Tuning a nanobody against a cysteine dioxygenase family protein

The starting design is a 126-residue nanobody with no settled way of sitting on its target, a cysteine dioxygenase family protein from Actinocorallia. Every structure here is predicted, and every binding outcome is inferred from those structures rather than measured.

Target sequence: MTVTATDTGTRALSARARSLAEDSAEWLHRVRLDPQGRWYERLHADADHEVWIISWLPGQSTGFHDHGGSAGAFAVVLGELQEALPEGPDVRTLEGGQVRGFGGHHVHDVRNVSGAPAVSVHVYAPPLSRMNRYDLDESGELVTLRSESAEDW

Starting design: QVQLVESGGGPVEAGGSLRLSCAASGRTGFIDAMAWFRQAPGKEREFLSVLDLNDDSTSIADSVKGRFTMSRDPAKITVYLQMNGLKPEDTAVYYCAAEDDYNSDDYDREEDYDDWGQGTQVTVSS

Computed backbone of the complex, before any changes:
């Protein structure tokens, strides 16, 4: 399977996520909230990319994870989300309308630290096939907690 | 809290070449893209080139295409601007900039860049 520069460049993925967020009226009615964990649903998948929508009640997070070699982007549609990187204590807050793109080796923890629900749309290229989840040891190094495959979602 | 430091500027004769460097330090983990701009006396800042740090793709302004090339050091957050065939009208202060939300629709707008270097002077004599 070959991924083209038009479909997989970080700038192109970010633009796609932004467009999906701008068109959220087409899919926002599908969004649910789940108090037991993040709610998510795949909107689209083809050979080159896939699209997920995710809701986040206050306090819900991903934990540190990678994307199994896929590049990606996400846009916040409602509320706000915070992104943390394993390398340092600094965090980045994304509000409605803002987009985050990243390459195939990116590791981050995304969480809703606000008091209100958030909704985001995520694009990945190629489609997600694996995801490793991590903790940080006492020296700040990533320790793999588990590996997941597309069958787990 | 990103610090950007440009170097490599100076005097050069027309037709000559220079290579500018920009090193980033501090909170560099959120940098998505780095760019070069320039500002000649009495003029607005002009976009020259941008490099996406996630996939190494570049865009370059039509005014310098074929003469200027942007690249990076893969081992660290340092970008370069190779300038060939320099002309007196290239005389300007050259600035490095960084942003944490690179967007293909707005890559040539200085307003979308969060951090800027102090600049390095390039003077091209005829």
């Amino acid at each position: 399977m070959t991924v083209t520069a038009t479909d997989t460049g970080t700038r192109a993925l970010s633009a796609r996520a932004r467009s999906l967020a701008e068109d959220s009226a087409e899919w926002l009615h599908r969004v649910r909230l789940d108090p037991q964990g993040r709610w998510y649903e795949r909107l689209h998948a083809d050979a080159d990319h896939e699209v997920w929508i995710i809701s986040w009640l206050p306090g819900q997070s991903t934990g540190f994870h990678d994307h199994g070699g896929s590049a990606g982007a996400f846009a916040v549609v409602l509320g706000e989300l915070q992104e943390a990187l394993p390398e340092g204590p600094d965090v980045r807050t994304l509000e409605g309308g803002q987009v985050r793109g990243f390459g195939g080796h990116h590791v981050h923890d995304v969480r809703n630290v606000s008091g209100a629900p958030a909704v985001s749309v995520h694009v990945y290229a190629p489609p997600l096939s694996r995801m490793n989840r991590y903790d940080l040891d006492e020296s700040g190094e990533l320790v793999t907690l588990r590996s997941e495959s597309a069958e787990d979602w | 809290q990103v610090q950007l430091v440009e170097s490599g500027g100076g005097p050069v004769e027309a037709g000559g070449s220079l290579r500018l460097s920009c090193a980033a330090s501090g909170r560099t983990g959120f940098i998505d893209a780095m760019a070069w701009f320039r500002q000649a006396p009495g003029k607005e800042r002009e976009f020259l080139s941008v490099l996406d740090l996630n996939d190494d793709s570049t865009s370059i302004a039509d005014s310098v295409k074929g003469r200027f090339t942007m690249s990076r050091d893969p081992a660290k957050i340092t970008v370069y601007l190779q300038m060939n065939g320099l002309k007196p009208e290239d005389t300007a202060v050259y600035y490095c900039a960084a942003e944490d939300d690179y967007n293909s629709d707005d890559y040539d707008r200085e307003e979308d860049y969060d951090d800027w270097g102090q600049g390095t002077q390039v003077t091209v004599s005829s």

Residues are numbered sequentially along each chain, not by an antibody scheme, and CDR1, CDR2 and CDR3 are the nanobody's binding loops. Each mutant is made from, and compared with, the best nanobody so far, called the working design.

Problem: Ser104 lies in CDR3 and, without a reliable pose, has no assignable partner. What does Ser104→Asp do?

Solution: It brings a predicted loss, and the starting design stays. The pose remains uncertain, so no contact can explain the result.

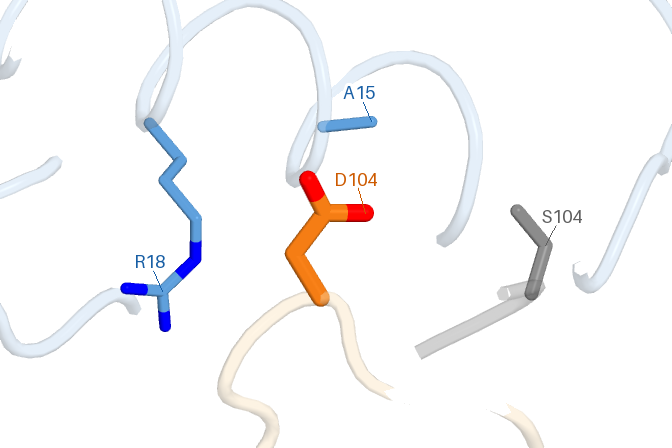
Ser104→Asp near target Ala15 and Arg18, with the old binder laid onto the new pose, the old side chain gray, the new one orange and target residues blue. Throughout, dashed lines are the polar contacts of just the one model drawn; the text goes by what most predictions agree on, which may be fewer bonds.

Problem: Neighbouring Asn103 has no assignable partner either. How does Asn103→Lys fare?

Solution: The predicted gain is large, and this mutant becomes the working design. The nanobody now adopts a defined pose, yet Lys103 only grazes the target's Arg18. Such a slight contact between like charges does not explain the gain, so the effect may be indirect, perhaps through the shape of CDR3.

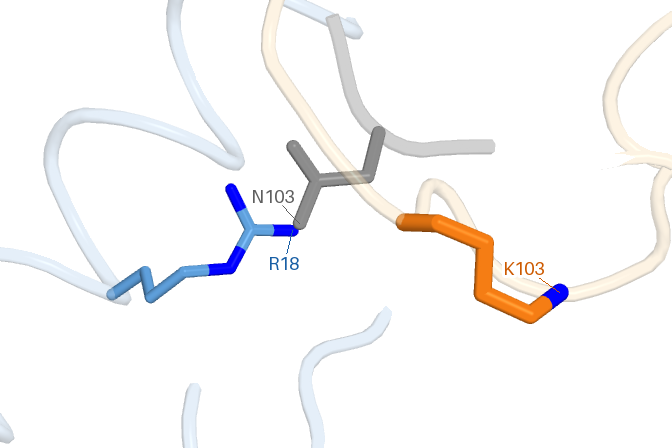
Asn103→Lys with target Arg18.

Problem: In CDR3, Tyr102 rests against the target's Thr10, Arg11, Ser14 and Gly101, hydrogen-bonding to Thr10 and, through its backbone, to Arg18. What happens with Tyr102→Thr?

Solution: A predicted loss follows. Threonine keeps the backbone bond and the packing against Arg11 and Ser14, but gives up Thr10 and Gly101, probably because it is too short. The binder's Asp100 also loses a salt bridge to target Arg92, and new CDR2 contacts apparently do not compensate.

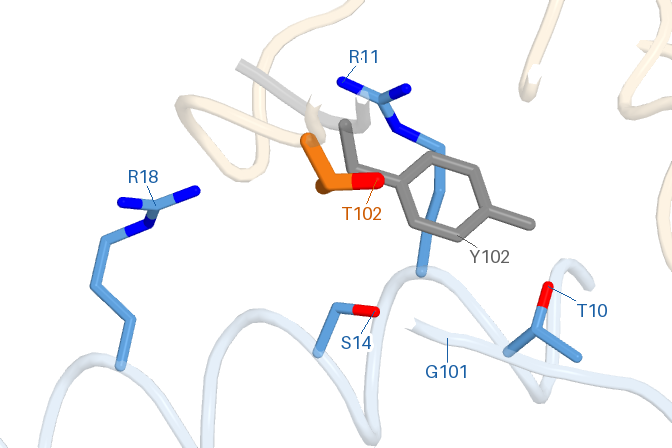
Tyr102→Thr with target Thr10, Arg11, Ser14, Arg18 and Gly101.

Problem: The backbone of Asp106, in CDR3, hydrogen-bonds to target Arg11. What comes of Asp106→Trp?

Solution: This mutant shows a large predicted loss. Tryptophan merely brushes Arg11, while the binder's Ser104 loses its own backbone bond to that arginine and Tyr102 stops packing against target Thr10. A bulky ring in place of a small acid seems to unsettle this stretch of the loop.

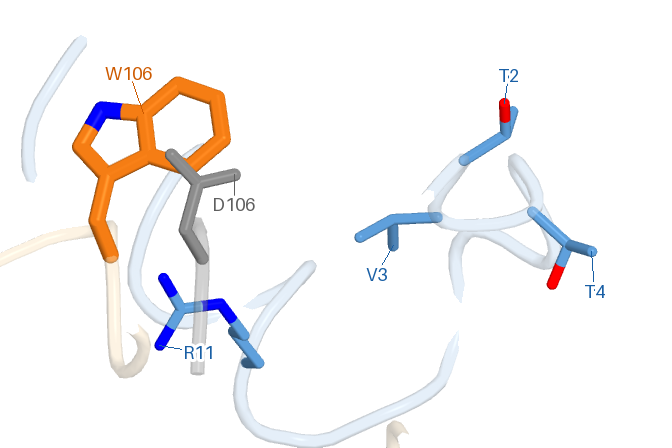
Asp106→Trp with target Thr2, Val3, Thr4 and Arg11.

Problem: In CDR2, Asp55 hydrogen-bonds to both the backbone and the side chain of target Thr10. How does Asp55→Gln compare?

Solution: It comes out as a predicted loss. Glutamine keeps the bond to the Thr10 backbone and leans on target Gly9, but the bond to the threonine side chain is gone. The shorter aspartate may be better shaped to hold both.

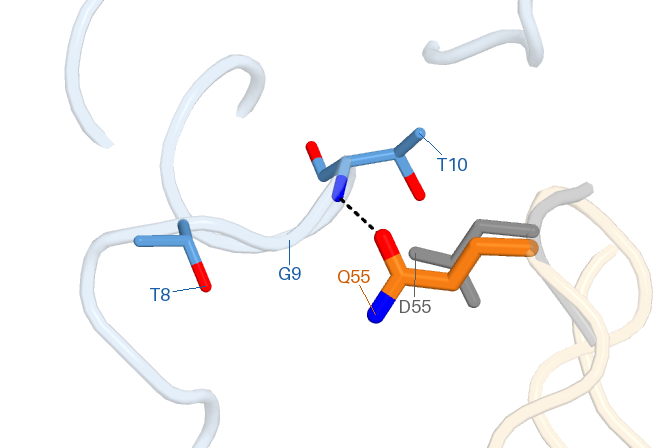
Asp55→Gln with target Thr8, Gly9 and Thr10.

Problem: Asp32 in CDR1 forms a salt bridge with target Arg100, while the binder's Tyr102 spans the target's helix at Thr10 and strand at Gly101. What does Asp32→Tyr + Tyr102→His do?

Solution: Together they cause a large predicted loss. Tyr32 trades the salt bridge for packing against Gly101. His102 bonds to target Ser14 and keeps the backbone bond to Arg18, but leaves Thr10, Arg11 and Gly101. The binder's Asp105 gains a salt bridge to Arg18, while Ser104 lets go of Arg11. The loss cannot be assigned to either edit alone.

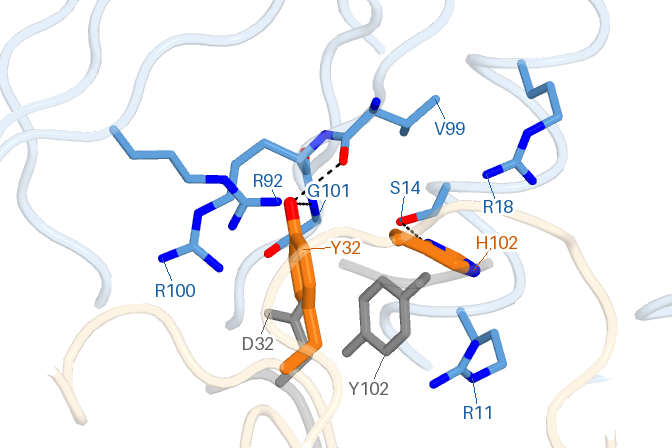
Asp32→Tyr + Tyr102→His with target Arg11, Ser14, Arg18, Arg100 and Gly101.

Problem: The binder's Tyr102 touches two positively charged target residues, Arg11 and Arg18. What is the effect of Tyr102→Asp?

Solution: The result is a predicted loss. Aspartate forms a salt bridge with Arg11 and a hydrogen bond with target Ser14, and CDR1 and CDR2 pick up contacts. However, it no longer reaches target Thr10 or Gly101, and the binder's Ser104 loses its bond to Arg11. Matching the charge appears not to replace the ring's coverage.

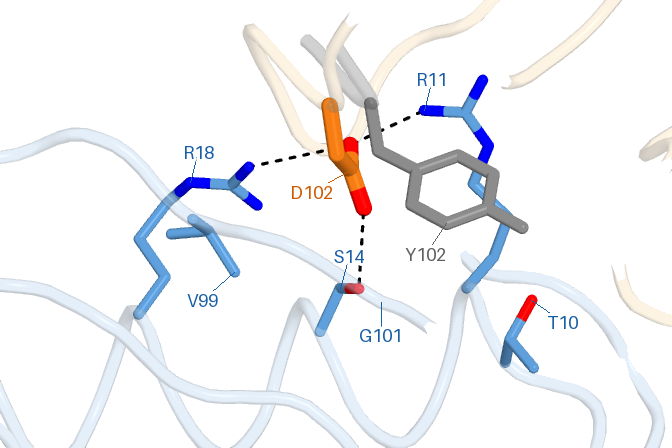
Tyr102→Asp with target Thr10, Arg11, Ser14, Arg18 and Gly101.

Problem: In CDR3, Asp100 forms a salt bridge with target Arg92, and Asp105 only skims target Ala5, Arg11 and Ala15. Where does Asp100→Glu + Asp105→Leu lead?

Solution: The pair yields a predicted gain, and both edits join Lys103 in the working design. Leu105 packs against Ala15 and makes a backbone-to-backbone hydrogen bond with Ala5. Glu100 meets Arg92 through its backbone instead of a salt bridge, and the binder's Tyr102 loses its hydrogen bond to target Thr10. Leucine plausibly suits the nonpolar alanine better than an acid does, but neither edit is tested alone.

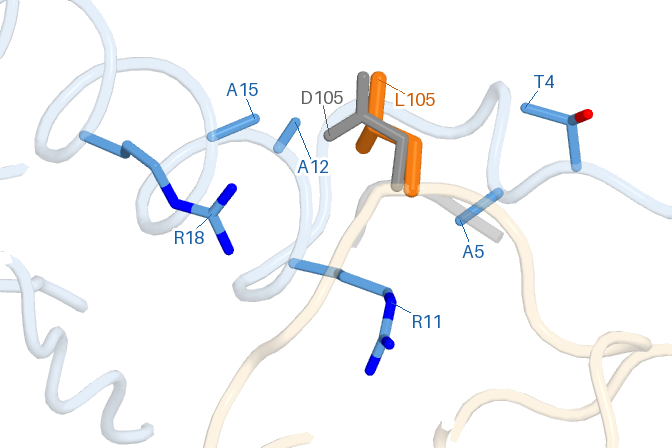
Asp105→Leu with target Ala5, Arg11, Ala12, Ala15 and Arg18.

Problem: Glu99 in CDR3 makes a salt bridge with target Arg11. What follows from Glu99→Leu?

Solution: The predicted loss is large. Leucine finds no lasting partner. Although the backbone of the binder's Leu105 picks up Arg11, that of Ser104 releases it, and contacts with target Thr10 and Thr2 are lost too. The salt bridge probably helps position Arg11 for the rest of the loop.

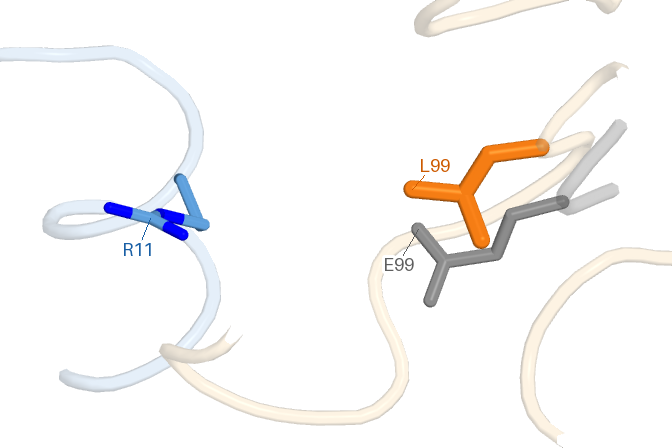
Glu99→Leu with target Arg11.

Problem: The binder's Tyr102 now lies against target Arg11 and Ser14, with its backbone bonded to Arg18. What happens when Tyr102→Phe removes its hydroxyl?

Solution: A large predicted loss results. Phenylalanine keeps those contacts and even adds packing against target Gly101, so the contacts do not explain the outcome. The hydroxyl seems to matter even without an evident bond to the target in this working design.

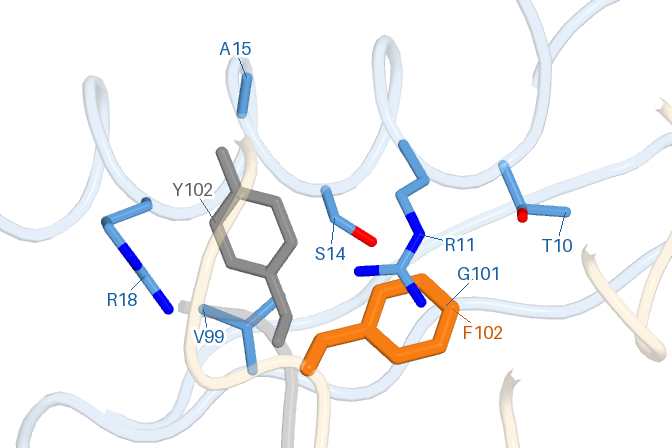
Tyr102→Phe with target Thr10, Arg11, Ser14, Arg18 and Gly101.

Problem: The binder's Tyr102 and Leu105 sit along the target helix, the first at Arg11, Ser14 and Arg18, the second at Ala15. How does Tyr102→Asp + Leu105→Asp fare?

Solution: It suffers a large predicted loss. Asp102 bonds to Ser14 and touches target Val99 but leaves Arg11. Asp105 keeps leucine's contacts and adds a salt bridge with Arg18. The new polar contacts may not repay the lost hydrophobic surface, though the edits' shares cannot be separated here.

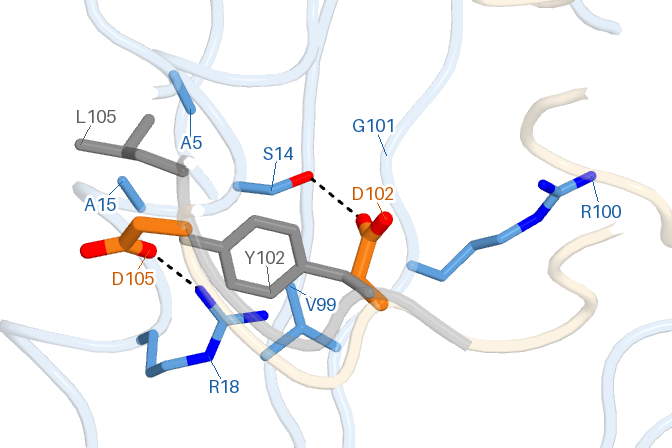
Tyr102→Asp + Leu105→Asp with target Ala5, Ser14, Ala15, Arg18 and Val99.

Problem: The binder's Ser104 hydrogen-bonds to target Arg11 through its backbone. What does Ser104→Asn change?

Solution: It produces a large predicted loss. The backbone bond survives and new contacts appear with target Arg18, Asp90 and Gly101, while the binder's Asp108 comes away from target Thr2. These shifts offer no clear explanation, though the loop may need a small residue here.

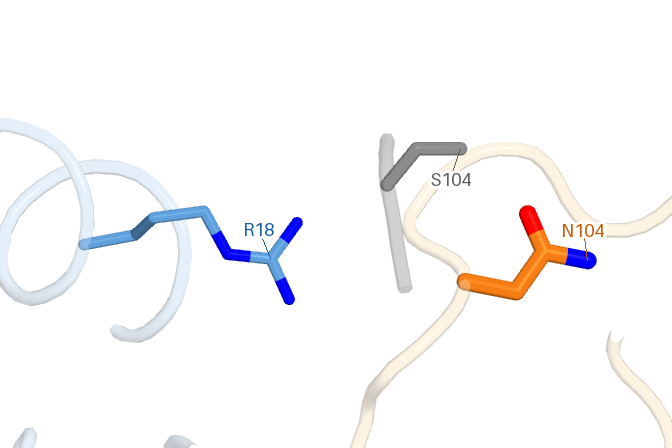
Ser104→Asn with target Arg18.

Problem: The binder's Tyr102 sets an uncharged ring against target Arg11 and Ser14, with a backbone bond to Arg18. What about Tyr102→Arg?

Solution: The outcome is a large predicted loss. Arginine makes only glancing contact with target Arg18, Val99 and Gly101. The binder's Asp55 loses a bond to target Thr10, although its Arg27 gains a salt bridge with target Asp90. Losing the ring probably hurts, and repulsion from the target's arginines may add to the cost.

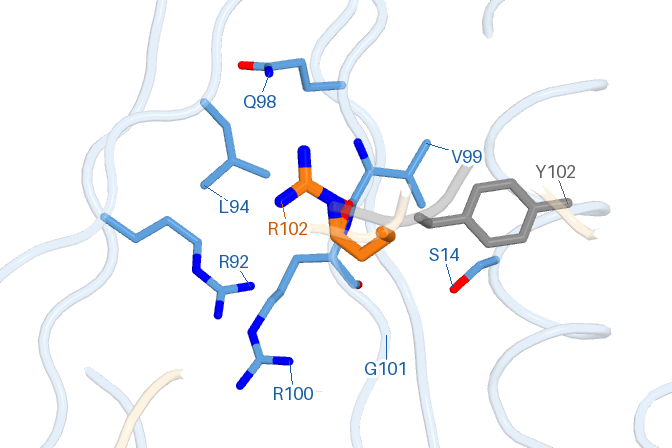
Tyr102→Arg with target Ser14, Arg92, Val99, Arg100 and Gly101.

Problem: In CDR3, the Ser104 backbone holds target Arg11, and Asp108 rests on target Thr2. What does Ser104→Arg + Asp108→Gln bring?

Solution: It brings a large predicted loss, and the nanobody can no longer be placed reliably. Both edits make the loop more positive, which probably clashes with an arginine-rich site, but neither can be singled out.

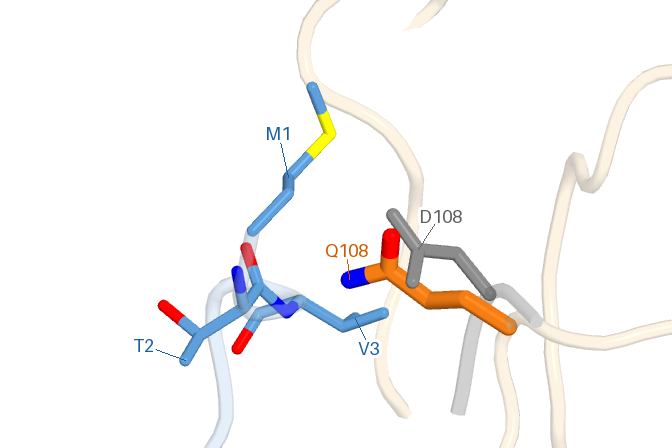
Asp108→Gln with target Met1, Thr2 and Val3.

Problem: Back in CDR1, Asp32 has its salt bridge with target Arg100. How does Asp32→Gln turn out?

Solution: There is a predicted gain, and the edit enters the working design. Glutamine lies against Arg100 and target Gly101 and hydrogen-bonds to the Gly101 backbone. The binder's Phe30 gains packing and a backbone bond with Arg100, and its Glu100 gains a salt bridge with target Arg92. The longer, neutral amide may let CDR1 settle more closely along this strand.

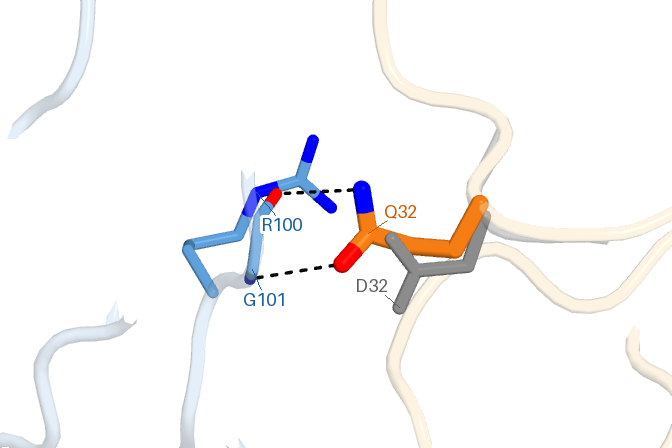
Asp32→Gln with target Arg100 and Gly101.

The best design overall carries Asp32→Gln + Asp100→Glu + Asn103→Lys + Asp105→Leu. It shows a large predicted gain over the start, and its interface is modelled with confidence.

Final design: QVQLVESGGGPVEAGGSLRLSCAASGRTGFIQAMAWFRQAPGKEREFLSVLDLNDDSTSIADSVKGRFTMSRDPAKITVYLQMNGLKPEDTAVYYCAAEEDYKSLDYDREEDYDDWGQGTQVTVSS

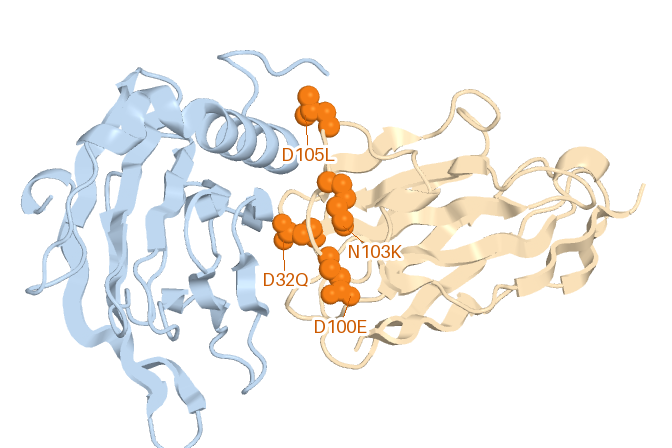
The final complex, with the target pale blue, the binder pale orange and the side chains that differ from the start as orange spheres.

Against this target, the predictions favor a binder that meets the arginines with well-placed acids: Glu99 for target Arg11, Glu100 for Arg92, and Asp101 for both Arg92 and Arg100. Along the target helix they favor the binder's Tyr102, which outperforms every replacement tried, even phenylalanine, along with a small Ser104 and an acidic Asp106. Nonpolar Leu105 covers target Ala12 and Ala15, though its predicted gain is shared with Glu100. The binder's Lys103 is strongly favored for reasons its contacts do not reveal.

Along the target's strands, the modelled interface relies on CDR1, with aromatic Phe30 packing broadly and the Gln32 amide bonding to the backbone of target Gly101. In CDR2, Asn54 bonds to that same backbone and the short Asp55 holds target Thr10.

The predictions disfavor removing the binder's acid at 99, adding bulk at 104 or 106, and putting arginine at 102. They also discourage adding acids simply because the site is positive, since mutants with new salt bridges from 102 or 105 still show predicted losses when the tyrosine is gone.